Side-chain changes in a nanobody designed against a DUF1540 domain-containing protein

The target was a DUF1540 domain-containing protein from Eubacteriales.

Target sequence: MSNPISCSATSCTYNKVGACYASGIKVDGKSADTTCETTCSTYENKESSSFSNSVQDSTVAQTSSISCAATNCKYNHSGDCNADSIHINMDDASCETFVTK

Starting nanobody, numbered sequentially rather than by an antibody scheme: QVQLVESGGGLVQAGGSLRLSCAASGFTFSVWRMEWYRQAPGKEREGVALIEWEGHGTRYADSVKGRFTISRDNAKNTVYLQMNSLKPEDTAVYYCNVRYNKGPRYYYNYWGQGTQVTVSA

Folding the sequences together gives this model.
Amino acid sequence: MSNPISCSATSCTYNKVGACYASGIKVDGKSADTTCETTCSTYENKESSSFSNSVQDSTVAQTSSISCAATNCKYNHSGDCNADSIHINMDDASCETFVTK
Amino acid sequence: QVQLVESGGGLVQAGGSLRLSCAASGFTFSVWRMEWYRQAPGKEREGVALIEWEGHGTRYADSVKGRFTISRDNAKNTVYLQMNSLKPEDTAVYYCNVRYNKGPRYYYNYWGQGTQVTVSA
Repeated sequence: MSNPISCSATSCTYNKVGACYASGIKVDGKSADTTCETTCSTYENKESSSFSNSVQDSTVAQTSSISCAATNCKYNHSGDCNADSIHINMDDASCETFVTK
Repeated sequence: QVQLVESGGGLVQAGGSLRLSCAASGFTFSVWRMEWYRQAPGKEREGVALIEWEGHGTRYADSVKGRFTISRDNAKNTVYLQMNSLKPEDTAVYYCNVRYNKGPRYYYNYWGQGTQVTVSA
């Protein structure tokens, strides 16, 4: 069982009241040594989006649906995230849960 | 370097069908959202369809819902737009797009050169 993804990037089209309603997220940051060098590549700015997405997204994304390229993170196991919970921050849509090995 | 090459455009009668292709290279295709845009003469470029990474969903402009279908083949690094029941107002240059980002503050769009679709009455 996995936990819901927590996200403060309220400008994202998938963000509803701090939870993520994408069907899954990709965290980029192959060479990241710090949180700020990671980013949710699924992030989409709702104000610049040409499309509506609210009708099709009904379930909260879980930590089990994370694909992560940040191989220097202690929670990254073969591209999957095994952290109990994660938080995506507001500023850069970065993973605040990132911890170096 | 990122390259996107569209093909499959042409002249077609109203009510007809076309399938556009966009061959992509220079990035990890399967993990990025791909989009189709179009631009008619004298108009701003507008979004047509979007497909999320690894088939995690699709979205469409209201004007094309039910007529157009976006799909992707990650093994071939190719995104498709199947266009059915074409109307003269669908006449435009169609562009493939990937938006690379490093969070909310850093966006870079890569565009193909476009393919012309002309729908005659």

All structures and binding outcomes described here were predicted by computation, and none was measured.

1. The first round applied L50I/N101R/Y107T to the starting design. In the binder's CDR2, Leu50 rested against target Phe51, while in CDR3, Asn101 grazed target Thr39, Cys40, Ser41 and Tyr43, and Tyr107 grazed target Asn45. The predicted effect was negative, and the starting design remained the running best. The variant could not be placed reliably on the target, so its contacts offered no explanation.

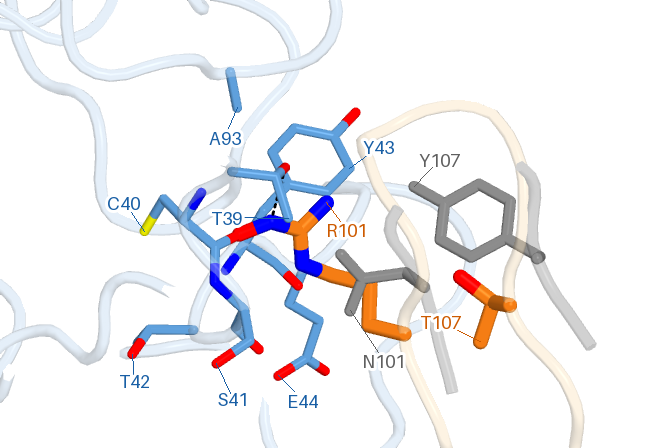
N101R and Y107T near target Thr39 to Glu44, with old side chains in gray, new ones in orange and target residues in blue. Each close-up shows one of several predicted models, with close polar atoms joined by dashes; the text counts only contacts that most of the models share.

2. V48Q/K102N/Y107F altered three binder residues with only marginal contacts: framework Val48 with target Phe51, CDR3 Lys102 with target Thr39 and Asp92, and Tyr107 with target Asn45. The modelled interaction got weaker, and the changes were dropped. No dependable binding geometry emerged. A polar glutamine at a normally buried framework position may have been costly, but its effect was not isolated.

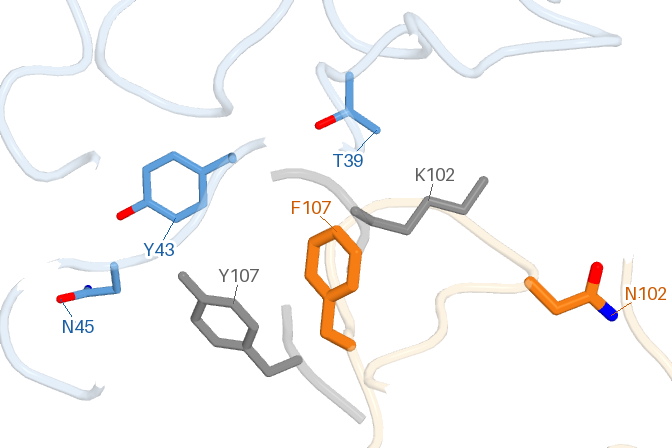
K102N and Y107F, laid onto the earlier design's pose, beside target Thr39, Tyr43 and Asn45.

3. E52R/N101D/R105M redistributed the binder's charges. Glu52 in CDR2 lay against target Tyr14 and hydrogen-bonded to it, despite the like charge of target Glu44 nearby. Asn101 made only glancing contacts, and Arg105 in CDR3 formed a salt bridge with target Asp92. The result was a predicted loss, and the variant, whose placement was uncertain, was discarded. Any relief of charge repulsion may have been outweighed by removing the salt bridge or disturbing the hydrogen bond.

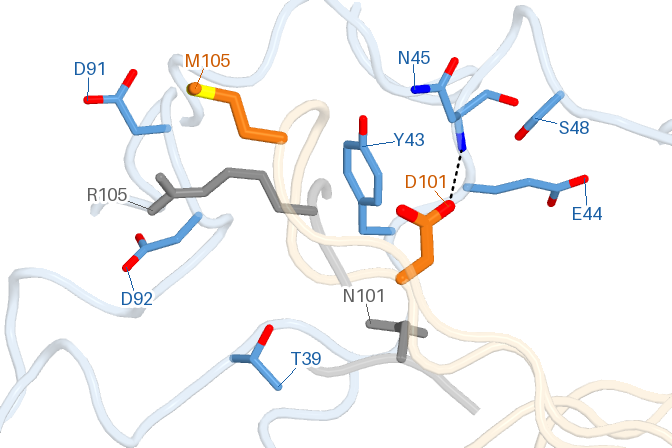
N101D and R105M with target residues including Tyr43, Glu44, Asp91 and Asp92.

4. L50K/G103K put lysines in place of binder Leu50, which leaned on target Phe51, and CDR3 Gly103, which skimmed target Thr39, Tyr43, Asp92 and Ala93. The pair was predicted to weaken binding and was not kept. The new contacts could not be established. Lysine may have been a poorer partner for the aromatic ring, or the loop may have needed the compactness of glycine.

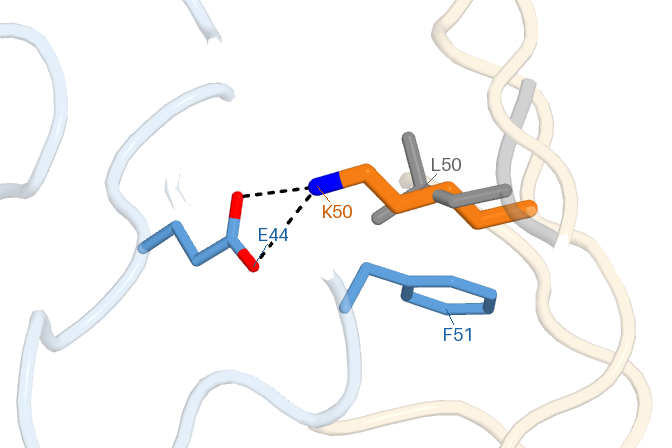
L50K beside target Glu44 and Phe51.

5. V48A shortened a single binder framework residue, a valine that only brushed target Phe51. The predicted effect was positive, and this variant became the running best. Ala48 made the same faint contact, so its interactions with the target did not explain the gain. An indirect effect on how the framework supported the binding loops was one possibility.

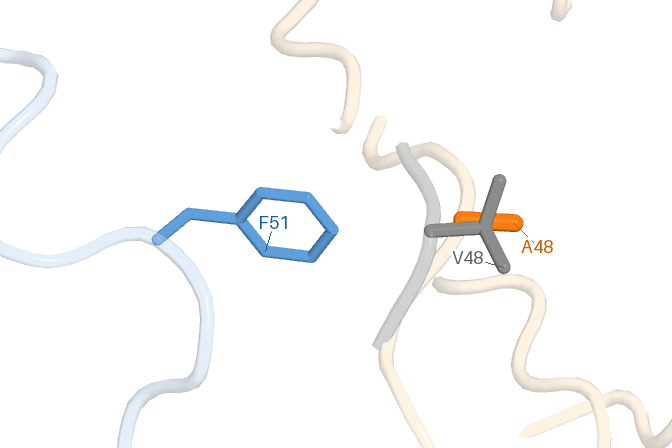
V48A beside target Phe51.

6. G47L/R99G was made on the design carrying Ala48. Binder framework Gly47 lightly touched target Ser50 and Phe51, and Arg99 in CDR3 did the same with target Glu44, Ser48 and Ser49. A large predicted loss followed, leaving the running best unchanged. The complex was too uncertain to interpret, although added bulk at position 47 and greater flexibility at the base of CDR3 were both plausible causes.

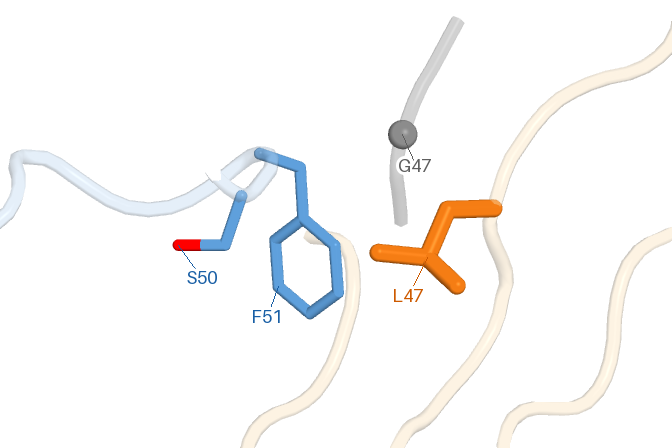
G47L beside target Ser50 and Phe51.

7. L50A trimmed the binder leucine that sat against target Phe51 down to a methyl side chain. The modelled interaction got weaker, and leucine was retained. Although the variant had no well-defined placement, this round isolated position 50. Together with the earlier isoleucine and lysine variants, it suggested that both the reach and the nonpolar shape of leucine suited the target's phenyl ring.

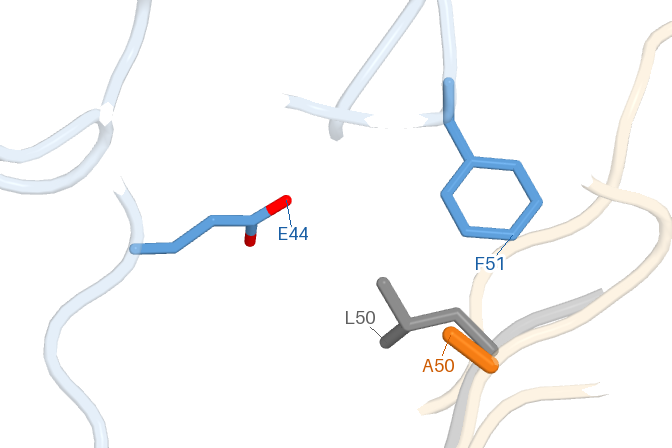
L50A beside target Glu44 and Phe51.

8. A48F/K102L replaced binder Ala48, at the edge of target Phe51, and Lys102. In the running best, this lysine hydrogen-bonded to target Ser94 and the backbone of target Cys36 and Thr38, and lay against target Asp92. The predicted effect was strongly negative, and neither change was kept. No trustworthy arrangement of the complex was found. Leucine's side chain cannot donate hydrogen bonds, and phenylalanine may have crowded the framework, so either could have contributed.

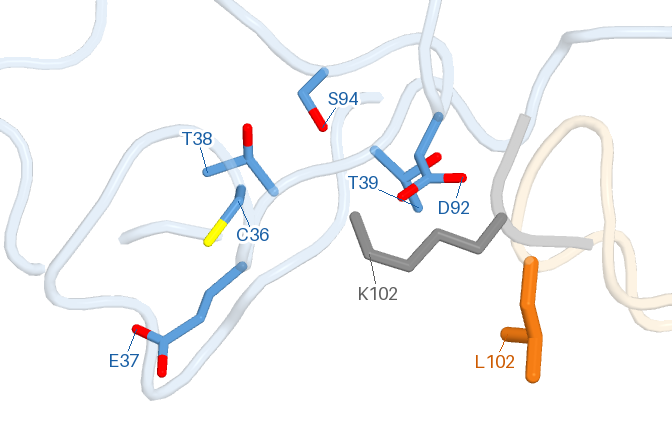
K102L among target Cys36 to Thr39, Asp92 and Ser94.

9. A48L/E52L/R99K changed binder Glu52, the hydrogen-bond partner of target Tyr14, along with two peripheral residues, Ala48 near target Phe51 and Arg99 near target Glu44, Ser48 and Ser49. The combination was predicted to weaken binding and was set aside. Its binding mode remained unresolved. As in round 3, removing the like charge beside target Glu44 brought no net benefit, perhaps because the hydrogen bond went with it.

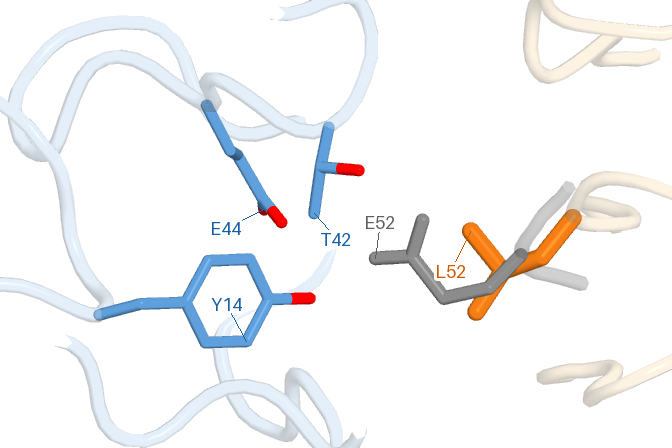
E52L beside target Tyr14, Thr42 and Glu44.

10. G103F placed an aromatic ring on binder Gly103, whose backbone hydrogen-bonded to the backbone of target Asp92 in the running best. This produced a predicted loss, so glycine stayed. The variant could not be positioned with confidence. A bond between backbones requires a close approach, which glycine probably allowed through its small size or its wider range of backbone angles.

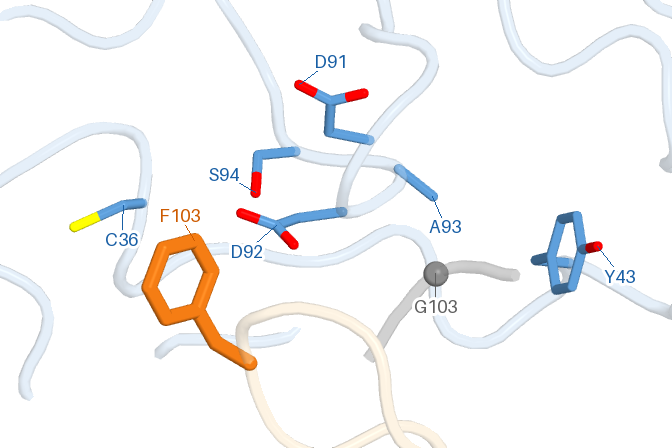
G103F, laid onto the earlier design's pose, near target Cys36, Tyr43 and Asp91 to Ser94.

11. G47F/A48S/G103T enlarged three small binder residues. Gly47 bordered target Ser50 and Phe51, Ala48 bordered the same phenylalanine, and Gly103 made the backbone bond to target Asp92. The modelled interaction got much weaker, and the running best stood. No reliable contacts could be read. The result was consistent with a preference for glycine at position 103, though the framework changes may have shared responsibility.

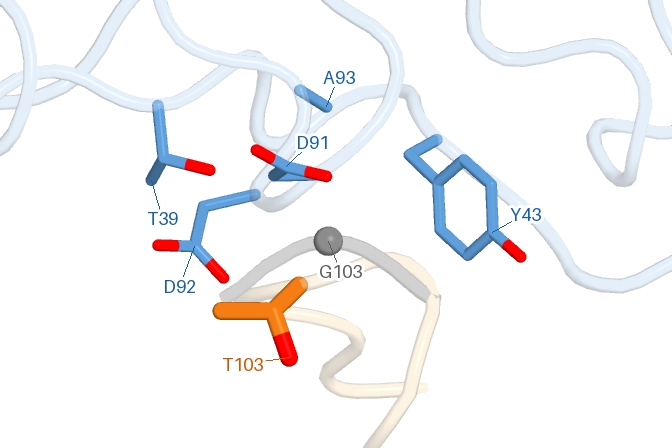
G103T near target Thr39, Tyr43 and Asp91 to Ala93.

12. E52Y/R99P/Y106S exchanged binder Glu52, bonded to target Tyr14, and two CDR3 residues with slight contacts, Arg99 by target Glu44, Ser48 and Ser49, and Tyr106 by target Asp92. The predicted loss was large, and the set was rejected. The model did not settle on a credible complex. Tyrosine may have been too bulky for the glutamate's site, but this round could not separate that from the CDR3 changes.

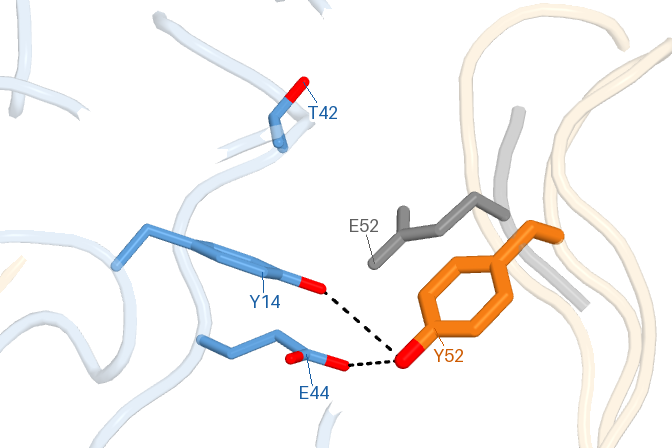
E52Y beside target Tyr14, Thr42 and Glu44.

13. V31K/G47N/E52R reached into CDR1, where binder Val31 nestled against target Lys26 and Asp28 and hydrogen-bonded through its backbone to target Ser41. Gly47 still bordered target Ser50 and Phe51, and Glu52 still engaged target Tyr14. These changes were predicted to weaken binding greatly and were not carried forward. With the geometry in doubt, repulsion between the new lysine and target Lys26 was only one candidate cause, alongside crowding at position 47 and removal of the glutamate.

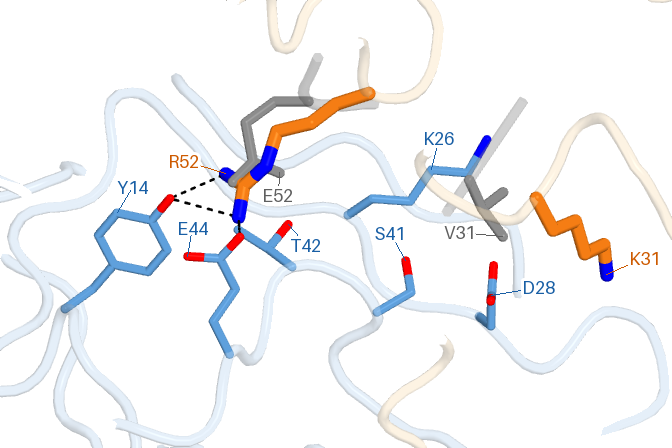
E52R and V31K with target residues including Tyr14, Lys26, Asp28 and Glu44.

14. V31A/Y107L reduced two binder side chains. Val31 contacted target Lys26, Asp28 and Ser41, whereas Tyr107 now just reached target Ser48. A predicted gain made this the running best, with Ala48 still present. Ala31 preserved the valine's contacts, including the backbone hydrogen bond, and Leu107 lightly met target Tyr43 and Asn45. Elsewhere, binder Trp32 gained a hydrogen bond to target Asp28, while Glu52 lost its close packing with target Tyr14 but kept its hydrogen bond. The smaller alanine may have let CDR1 settle more favorably, although neither change was tested alone.

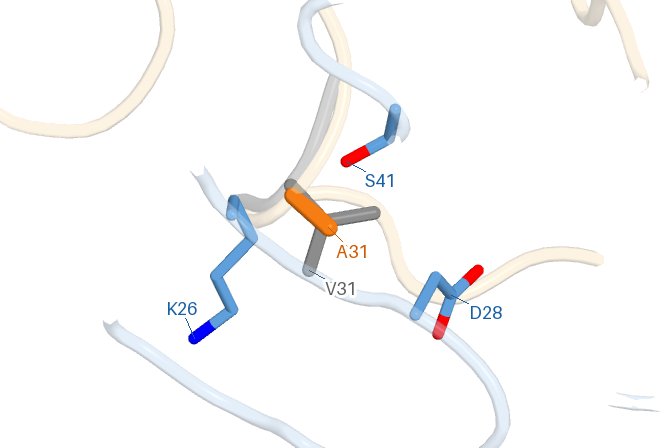
V31A beside target Lys26, Asp28 and Ser41.

15. E52Y/P104V replaced binder Glu52, still bonded to target Tyr14, and CDR3 Pro104, which fitted against target Tyr43, Met90 and Asp91. The predicted effect was strongly negative, and both changes were dropped. The variant's position on the target was unclear. Valine lacks the ring that probably helped shape the loop against this patch, while tyrosine at position 52 had already featured in a large predicted loss.

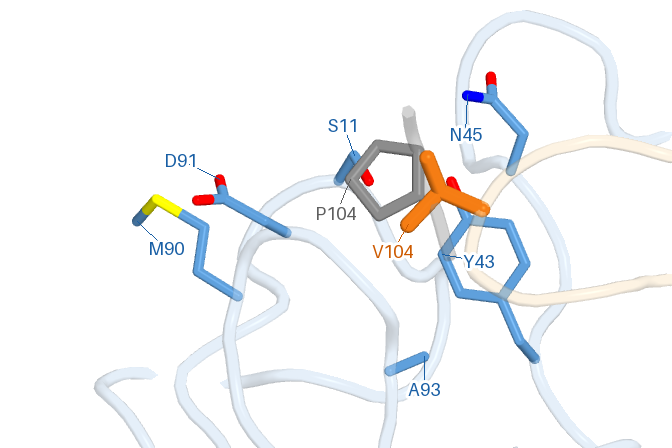
P104V with target residues including Tyr43, Met90 and Asp91.

16. A48V/R99P/R105K restored the original framework valine and altered two binder arginines. Ala48 only brushed target Phe51, and Arg99 now hydrogen-bonded to the backbone of target Ser48. Arg105 formed a salt bridge with target Asp92 and a backbone-to-backbone hydrogen bond with target Asp91. The modelled interaction got much stronger, and all three changes entered the running best. Val48 remained marginal, and Pro99 had no persistent target contact. Lys105 gave up the salt bridge but kept the backbone bond and lay against target Asp91. Binder Lys102, Tyr106 and Leu107 also gained close contacts with target Thr39, Asp92 and Asn45, respectively. This suggested a better-seated CDR3, perhaps stiffened by proline, but no single change could be credited, and R99P had also been part of the large predicted loss in round 12.

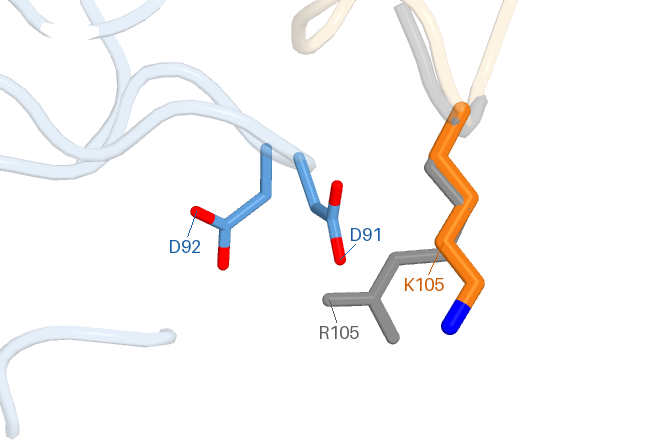
R105K beside target Asp91 and Asp92.

17. N101R substituted a long, charged side chain for binder Asn101, which by now rested against target Tyr43. The change was predicted to weaken binding substantially, and asparagine was retained. No convincing placement was obtained, but arginine plausibly needed more room than the loop had beside the tyrosine. The arginine and aspartate variants of rounds 1 and 3 were likewise compatible with a preference for a compact, neutral residue.

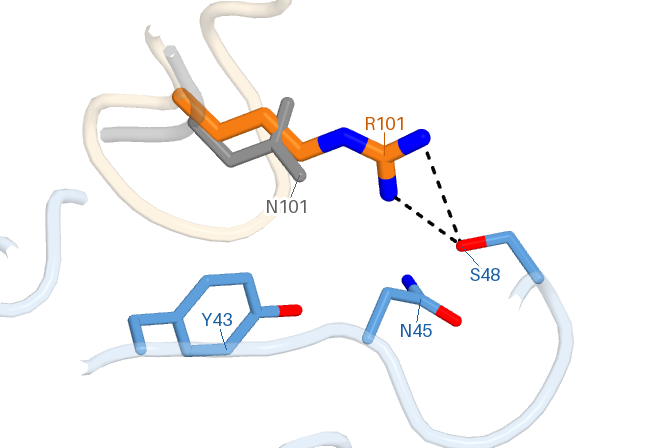
N101R beside target Tyr43, Asn45 and Ser48.

The best design overall came from round 16 and differed from the start by V31A/R99P/R105K/Y107L. Its interface was modelled with confidence, and its predicted gain over the starting design was large.

Final sequence: QVQLVESGGGLVQAGGSLRLSCAASGFTFSAWRMEWYRQAPGKEREGVALIEWEGHGTRYADSVKGRFTISRDNAKNTVYLQMNSLKPEDTAVYYCNVPYNKGPKYLYNYWGQGTQVTVSA

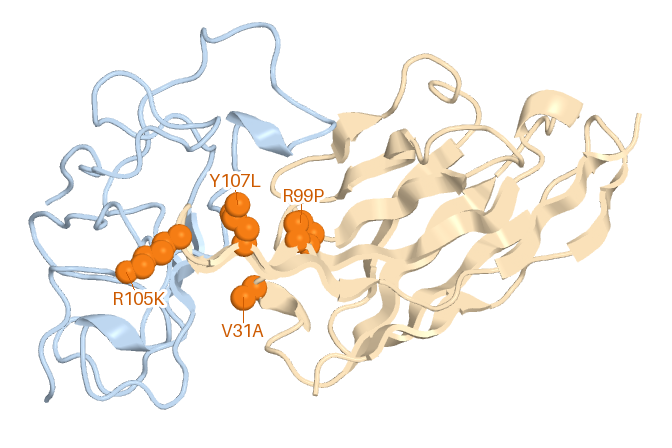
The whole final complex, with the target in pale blue, the binder in pale orange and side chains that differ from the start as orange spheres.

In CDR1 and CDR2, the predictions favored aromatic contacts surrounded by hydrogen bonds. Binder Thr28, Ala31 and Trp32 gathered around target Asp28, with the small Ala31 also meeting target Lys26 and Ser41. Binder Trp53 covered target Gly24 to Lys26 and Ser67 and bonded to target Thr42, while His56 bonded to target Ser23. Binder Arg33 and Arg59 formed salt bridges with target Glu44, possibly offsetting the nearby charge of binder Glu52, and framework Tyr37 bonded to target Ser50. Apart from positions 31 and 52, these were never varied, so their roles rested on the modelled contacts alone. Leucine was favored at position 50 against target Phe51, as was glutamate at 52 for target Tyr14, although the latter was only ever replaced in combination.

In CDR3, the predictions favored a close fit along target Thr39, Tyr43, Asn45 and Met90 to Asp92. This came from a neutral Asn101, a minimal Gly103, a rigid Pro104 and the larger Lys102 and Tyr106, together with the introduced Pro99, Lys105 and Leu107. A salt bridge to target Asp92 was dispensable in that setting, and framework position 48 accepted alanine or valine depending on context. The clearest changes to avoid were alanine at 50, arginine at 101 and phenylalanine at 103, each a predicted loss on its own. With less certainty, the predictions also disfavored lysine at 31 and the replacements tried for binder Gly47, Glu52, Lys102 and Pro104.